Q: The starting design is an antibody Fv against bacterial large ribosomal subunit protein bL21.

Target: MYAIIETGGKQLKVEEGQSIYVEKVDAADGENVTFDKVLVVGGDETKVGAPYVDGATVTASVDKQGRQQKITVFKYKPKKNYKRKQGHRQPYTKLTVDKINA

Starting design: VH: EVQLVQSGAEVKKPGESLKISCKGSGYTLTSNQTGWVRQMPGKGLEWMGYIYLSNSNARYSEKFKVQVTISADKSISTAYLQWSSLKASDTAMYYCARPGGGLSPTLPLHVWGQGTLVTVSS VL: DIVMTQTPLSLSVTPGQPASISCRSSQSLVDSKGYTFLHWYLQKPGQSPQLLIYEASKRASGVPDRFSGSGSGTDFTLKISRVEAEDVGVYYCMQDRRLPDTFGQGTKVEIK

Folding the sequences together gives this model.
């Protein structure tokens, strides 16, 4: 059985026991997190939401809060012969999917 | 009806290895998560960790992380709890349990095995 | 870890009288969507634990209506309106709001 959830403006296919990475969710390590925007529940019988499957949720727990590896952003400055690197690290939350409730 | 059937009681000596089992059967609308709970003689319940039968991903309470190994064989719907070297302090009842179904994010332990008594003595 | 504290640790109750067991958590067990991650179990003598109450107030299938649960955020109560002989055993609260799951110490209920 799988679900397709919406979080952080993105759709993710998830299965129980799977590790997933999502846009930062404000929660402590080990804390339970509930996703209630479930677009699809797939398995022996597939349920498709309009837009969300009524009463369906996905329960996950926080493995860690983190930031992506640095990406290099080159800024052009009006100063002659100037080159500057600026790192941006996007926050993420690593989760383990505990249960698909459908 | 979902059932969890555990392997039989064990009498062991310190230093011996042991692997006990928990087999699921029946209708499986519940989570594929199987947890282990310890109860020392005359004491309360302690959550040890759990495993997902689908991919053998195991998670442990920090207290038990180096003391036991949790494993699974999904082909026979079975979870295992294993010690490489038993201690007298491992004497306890060990239960397996699974969360119940329903339309809720909470994970109450609804289905329980009958327990496996492990006795470790010189 | 979320610490779960039960009081009392032992109860002796005359048959037909009420009983009340308190469970207090070191952190809120209510998530941002209003779900309450607090459950009650009974372990009868010589038996595995069994689920009585889930989500603070919901009775599990087959549980008599003399069992009721209530509570908020960090304070929870299990009540037995009229204790019967079959209700003897150890009652545990448990939280699954944050890993690791944790149990209270247990409350032993006896008939006197």
């Amino acid at each position: 059985m799988y679900a397709i959830i919406e979080t952080g403006g993105k759709q993710l296919k998830v299965e129980e026991g799977q590790s997933i990475y999502v846009e930062k969710v404000d929660a402590a390590d080990g804390e339970n997190v509930t996703f209630d925007k479930v677009l699809v529940v797939g398995g022996d019988e597939t349920k498709v939401g309009a837009p969300y499957v009524d009463g369906a949720t996905v329960t996950a727990s926080v493995d860690k809060q983190g930031r992506q590896q640095k990406i290099t952003v080159f800024k052009y400055k009006p100063k002659k012969n100037y080159k500057r690197k600026q790192g941006h690290r996007q926050p993420y939350t690593k989760l383990t999917v505990d249960k698909i409730n459908a | 009806e979902v059932q969890l059937v555990q392997s039989g009681a064990e009498v062991k000596k310190p230093g011996e290895s042991l692997k006990i089992s928990c087999k699921g059967s029946g209708y499986t609308l519940t989570s594929n998560q199987t947890g282990w709970v310890r109860q020392m003689p005359g004491k309360g319940l302690e959550w040890m960790g759990y495993i997902y039968l689908s991919n053998s991903n195991a998670r442990y309470s920090e207290k038990f992380k180096v003391q036991v190994t949790i494993s699974a064989d999904k082909s026979i719907s079975t979870a295992y709890l294993q010690w490489s070297s038993l201690k007298a302090s491992d004497t306890a009842m060990y239960y397996c349990a699974r969360p119940g179904g329903g339309l809720s994010p909470t994970l109450p332990l609804h289905v329980w095995g009958q327990g496996t008594l492990v006795t470790v003595s010189s | 870890d979320i610490v779960m504290t039960q009081t009392p640790l032992s109860l002796s109750v005359t048959p037909g009288q009420p009983a009340s067991i308190s469970c207090r958590s070191s952190q809120s067990l209510v998530d941002s969507k209003g779900y309450t991650f607090l459950h009650w179990y009974l372990q009868k003598p010589g038996q595995s634990p069994q689920l009585l109450i889930y989500e603070a107030s919901k009775r599990a299938s087959g549980v008599p209506d003399r069992f009721s649960g209530s509570g908020s955020g960090t304070d929870f109560t299990l009540k037995i309106s009229r204790v019967e002989a079959e209700d003897v055993g150890v009652y545990y609260c448990m939280q699954d709001r944050r890993l690791p799951d944790t149990f209270g110490q247990g409350t032993k209920v006896e008939i006197k």

How does it sit?

A: Structures and binding effects here are all computed, not measured. With each chain numbered sequentially, CDR-H2 lies against target Glu16, Gly17 and Asp98, and CDR-H3 against target Thr59 and the C-terminal stretch around Lys99. The light chain covers target residues between Gly30 and Asp36. Each mutant is compared with its parent, the best design so far.

Q: What do heavy Asn57 to Leu and heavy Arg59 to Thr do together?

A: The modelled interaction gets much weaker. In the parent, heavy Asn57 hydrogen-bonds to the target's Gly17 backbone, while heavy Arg59 bonds to target Ser61 and Thr96 and forms a salt bridge with Asp63. The mutant cannot be placed reliably. Losing those polar groups may explain it, though neither substitution can be singled out.

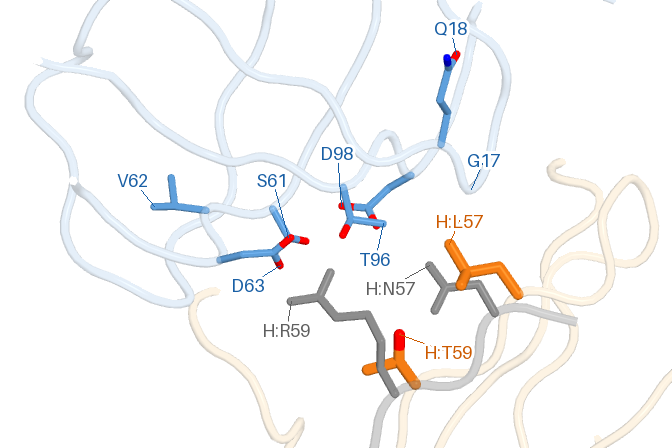
Heavy Asn57 to Leu and Arg59 to Thr near target Gly17, Asp63 and Thr96, with old side chains gray, new ones orange and target residues blue. Throughout, dashed lines are the polar contacts of just the one model drawn; only those that persist from model to model count as bonds in the text.

Q: And heavy Ser31 to Thr with heavy Pro105 to Ala?

A: This is expected to be a much weaker binder, with no dependable docking. Heavy Ser31 only grazes target Glu16, whereas heavy Pro105 rests against target Thr34 and Thr59 and makes a backbone hydrogen bond to the latter. That makes proline the likelier loss, but the pair cannot prove it.

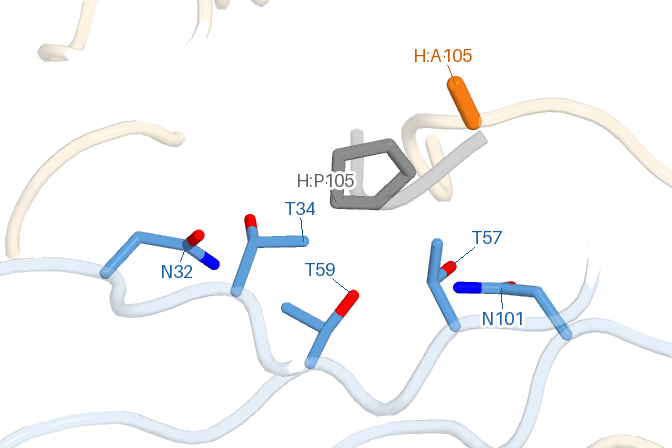
Heavy Pro105 to Ala, overlaid on the parent's pose, near target Thr34 and Thr59.

Q: What about heavy Tyr52 to Leu plus heavy Gly102 to Ile?

A: By the model, it is far less likely to bind, and its position is uncertain. Heavy Tyr52 lies against target Glu16, Gly17, Thr96 and Asp98, hydrogen-bonding to the last, and leucine has neither its ring nor its hydroxyl. Isoleucine might also crowd the spot where heavy Gly102 skims target Lys99 and Asn101.

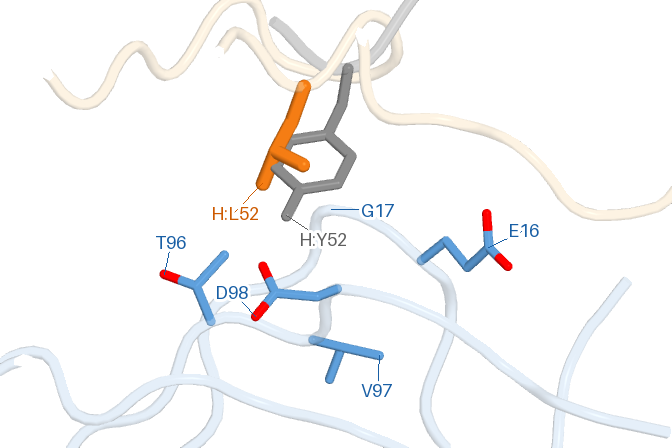
Heavy Tyr52 to Leu beside target Glu16, Gly17, Thr96 and Asp98.

Q: How does heavy Ser54 to Gly fare?

A: The predicted interaction is much weaker, and no clear binding mode emerges. Glycine removes the hydroxyl that bonds to the target's Glu16 backbone. It also allows more backbone conformations, so a looser CDR-H2 may contribute.

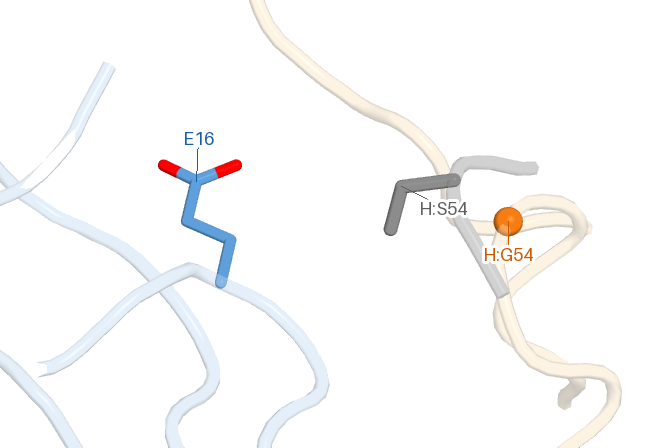
Heavy Ser54 to Gly next to target Glu16.

Q: And heavy Arg59 to Asn?

A: It is expected to bind far more weakly, again without a trustworthy placement. Asparagine is short and neutral, like the earlier threonine, which suggests that this position needs arginine's reach and charge to engage target Asp63.

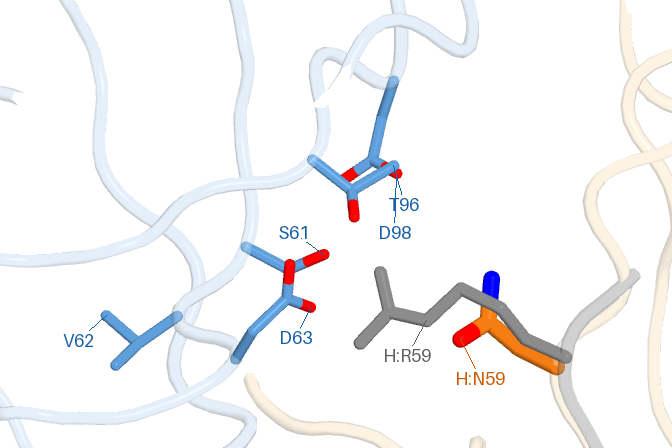
Heavy Arg59 to Asn, overlaid on the parent's pose, near target Ser61, Asp63 and Thr96.

Q: What does heavy Leu103 to Lys do?

A: The modelled interaction gets stronger, and this mutant becomes the parent. Leucine simply leans on Ala102, the target's last residue. Lysine keeps that contact and adds a hydrogen bond to its backbone, so a long side chain with a polar tip seems to suit the chain end. The gain comes despite heavy Ser54 losing its bond to target Glu16.

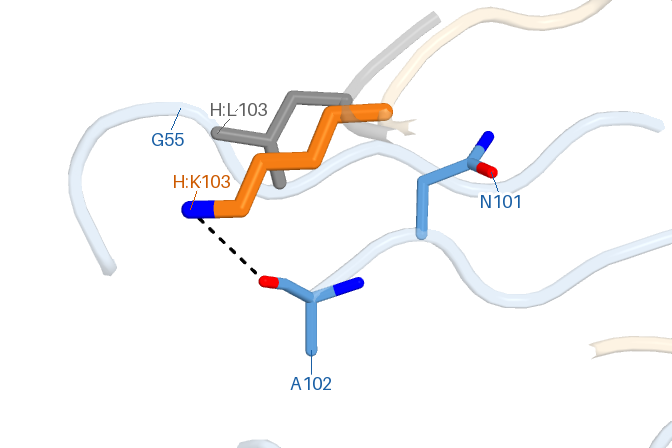
Heavy Leu103 to Lys near target Gly55, Asn101 and Ala102.

Q: What about light Leu99 to Ser?

A: Binding becomes much less likely, by the model. Both residues touch target Gly30 and pair with it backbone to backbone, so the local contacts do not explain the drop. Elsewhere, heavy Lys103 loses its hydrogen bond to target Ala102.

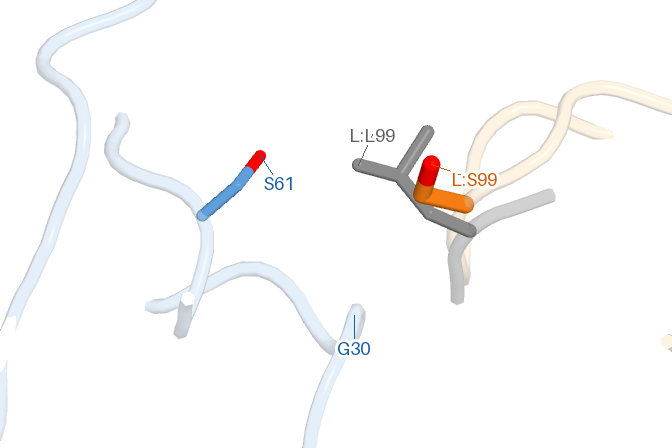
Light Leu99 to Ser near target Gly30 and Ser61.

Q: And heavy Gly102 to Tyr?

A: A far weaker binder is expected. The parent's glycine makes a backbone hydrogen bond to target Lys99, while the mutant has no convincing fit. As with isoleucine, the loop may not accommodate a bulky side chain here.

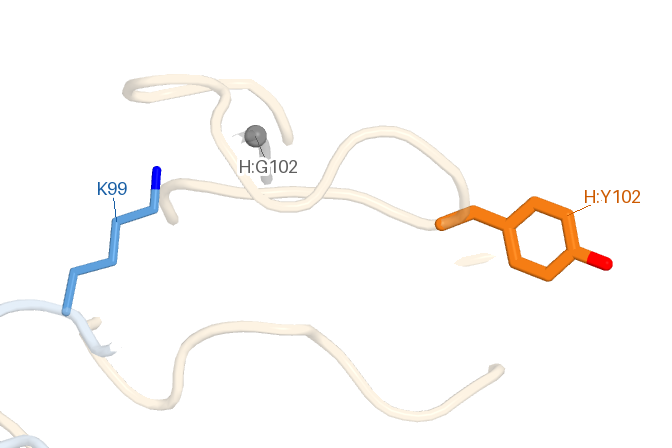
Heavy Gly102 to Tyr, overlaid on the parent's pose, beside target Lys99.

Q: What happens with heavy Asn57 to Tyr and heavy Leu107 to Gln?

A: The modelled interaction weakens sharply. Tyrosine trades the hydrogen bond to the target's Gly17 backbone for contact with target Thr96. Glutamine hardly reaches target Asp98 and Lys99, where leucine nestles. Either loss could matter, and a new backbone bond from heavy Lys103 to target Asn101 does not compensate.

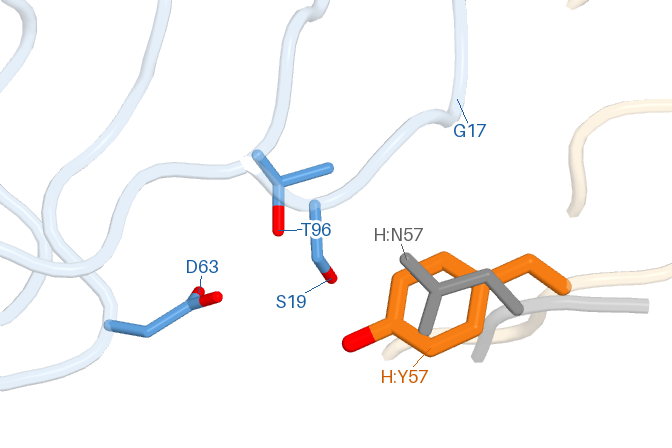
Heavy Asn57 to Tyr near target Gly17 and Thr96.

Q: And heavy Thr30 to Tyr?

A: Predicted binding is about the same, so the parent stays. Threonine only brushes target Glu16 and tyrosine finds no lasting contact, as might be expected at the rim of an interface.

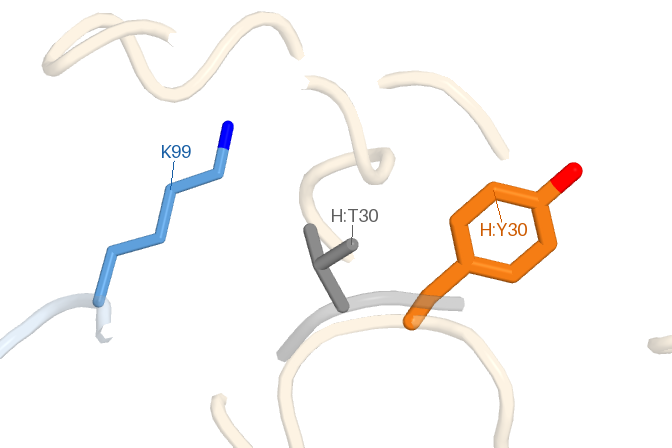
Heavy Thr30 to Tyr, shown with target Lys99.

Q: How about heavy Gln33 to Arg with heavy Tyr52 to His?

A: This is expected to be a stronger binder, and both substitutions join heavy Lys103 in the parent. Where glutamine scarcely meets target Asp98, arginine forms a salt bridge, and its backbone bonds to target Glu16. Histidine gives up contact with target Thr96 but keeps tyrosine's other partners and hydrogen-bonds to both acids. Positive charge and donors plausibly suit this acidic patch, though the credit cannot be divided.

Elsewhere, heavy Ser54 regains its bond and heavy Asn55 settles against target Gly17. Heavy Lys103 loses its bond to target Ala102, and heavy Pro105 its packing against target Thr59.

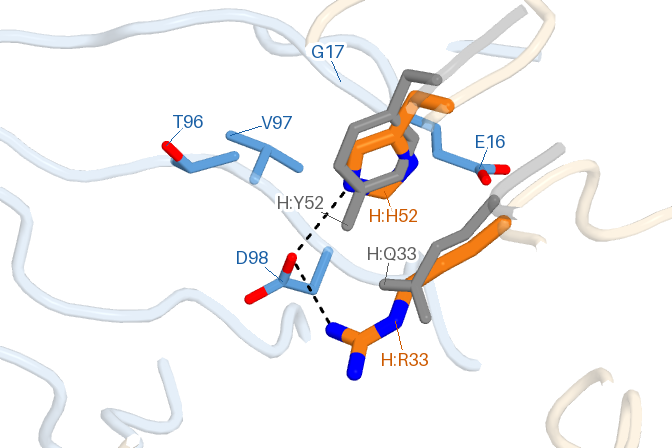
Heavy Gln33 to Arg and Tyr52 to His near target Glu16, Gly17 and Asp98.

Q: What does heavy Asn32 to Val do?

A: The modelled interaction gets weaker. Valine touches target Glu16 but lacks the parent's backbone hydrogen bond to it. Heavy Tyr50 and Ser54 also lose bonds to target Asp98 and Glu16, and heavy Asn55 eases off target Gly17, although heavy His52 gains contact with target Thr96. The branched side chain may shift the neighbouring loops.

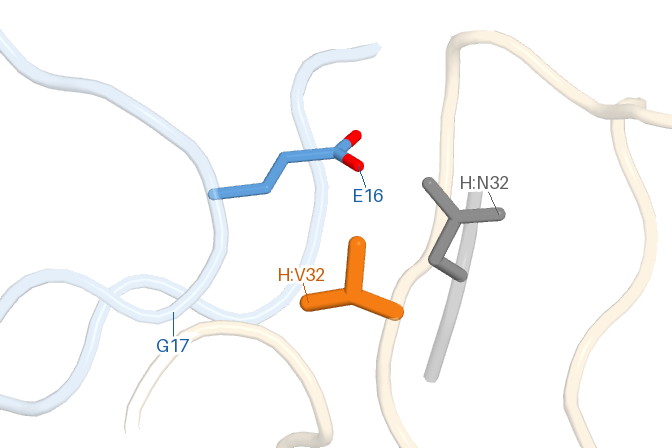
Heavy Asn32 to Val beside target Glu16 and Gly17.

Q: And heavy Pro105 to Ser?

A: By the model, this mutant is far less likely to bind. Serine keeps the backbone bond to target Thr59 and replaces proline's packing against target Thr34 with another backbone bond. Among other shifts, heavy Ser104 switches its backbone bond from target Lys99 to Asn101. Proline's ring probably holds CDR-H3 in shape, which would also fit the alanine mutant.

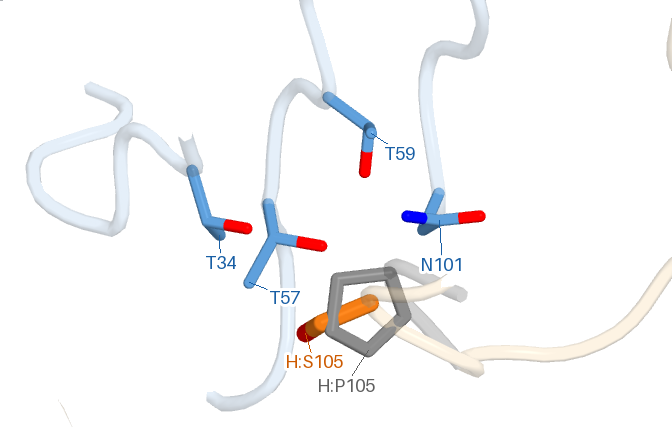
Heavy Pro105 to Ser near target Thr34, Thr59 and Asn101.

Q: What about heavy Pro108 to Ala?

A: The predicted interaction gets stronger, and the substitution is carried forward. Neither residue steadily contacts the target, so the effect looks indirect, perhaps a resettling of CDR-H3. Heavy Ser31 and Pro99 now meet target Lys99, and heavy Lys103 meets target Gly55. Meanwhile heavy Pro105 leaves target Thr34, and light Arg98 leaves target Ala28.

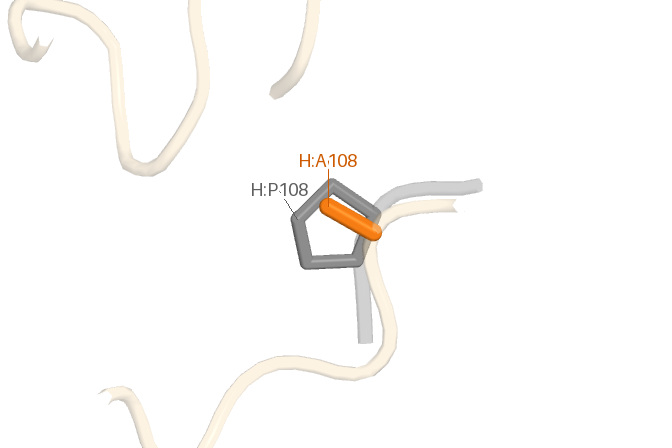
Heavy Pro108 to Ala, with no target residue near enough to draw.

Q: And light Asp101 to Tyr?

A: It is expected to be a much weaker binder. Aspartate has no stable target partner, while tyrosine hydrogen-bonds to target Asn32, and light Arg98 gains a salt bridge with target Glu31. However, heavy Ser31, Asn32 and Arg33 all lose hydrogen bonds to target Glu16. The larger side chain may tilt the Fv at CDR-H1's expense.

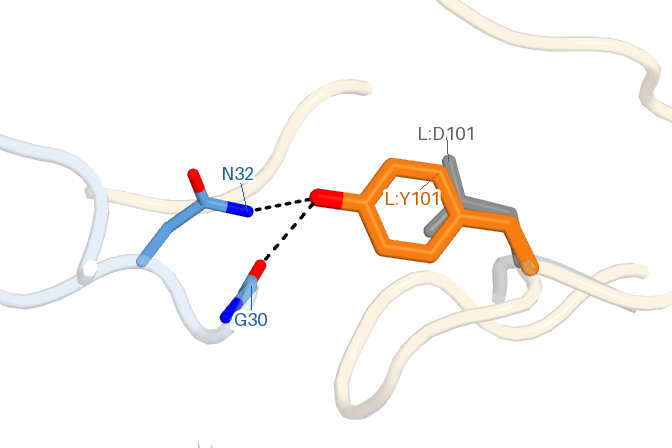
Light Asp101 to Tyr near target Gly30 and Asn32, with the parent overlaid on the mutant's pose.

Q: Which design comes out best overall?

A: The one carrying heavy Gln33 to Arg, Tyr52 to His, Leu103 to Lys and Pro108 to Ala. It is expected to be a much stronger binder than the start, and its interface is confidently predicted.

Final design: VH: EVQLVQSGAEVKKPGESLKISCKGSGYTLTSNRTGWVRQMPGKGLEWMGYIHLSNSNARYSEKFKVQVTISADKSISTAYLQWSSLKASDTAMYYCARPGGGKSPTLALHVWGQGTLVTVSS VL: DIVMTQTPLSLSVTPGQPASISCRSSQSLVDSKGYTFLHWYLQKPGQSPQLLIYEASKRASGVPDRFSGSGSGTDFTLKISRVEAEDVGVYYCMQDRRLPDTFGQGTKVEIK

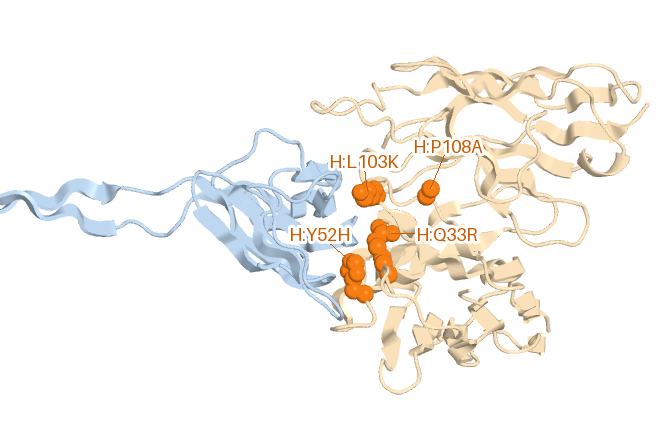
The whole final complex, with the target pale blue, the binder pale orange and side chains that differ from the start as orange spheres.

Q: So what does this target want from a binder?

A: The predictions favor positive charges and hydrogen-bond donors facing its acids: heavy Arg33 and His52 at target Glu16 and Asp98, heavy Arg59 at target Asp63, light Arg97 at target Glu31, and light Lys33 at target Asp36. They favor small polar side chains at heavy 54, 55 and 57 along the target's backbone, lysine at heavy 103 by its C-terminus, and leucines at light 99 and probably heavy 107.

Loop shape also appears to count, with glycine preferred at heavy 102, proline at heavy 105 and alanine at heavy 108. The predictions argue against shortening heavy Arg59, putting valine at heavy 32, or adding bulk at heavy 102 or light 101, even when a new contact appears.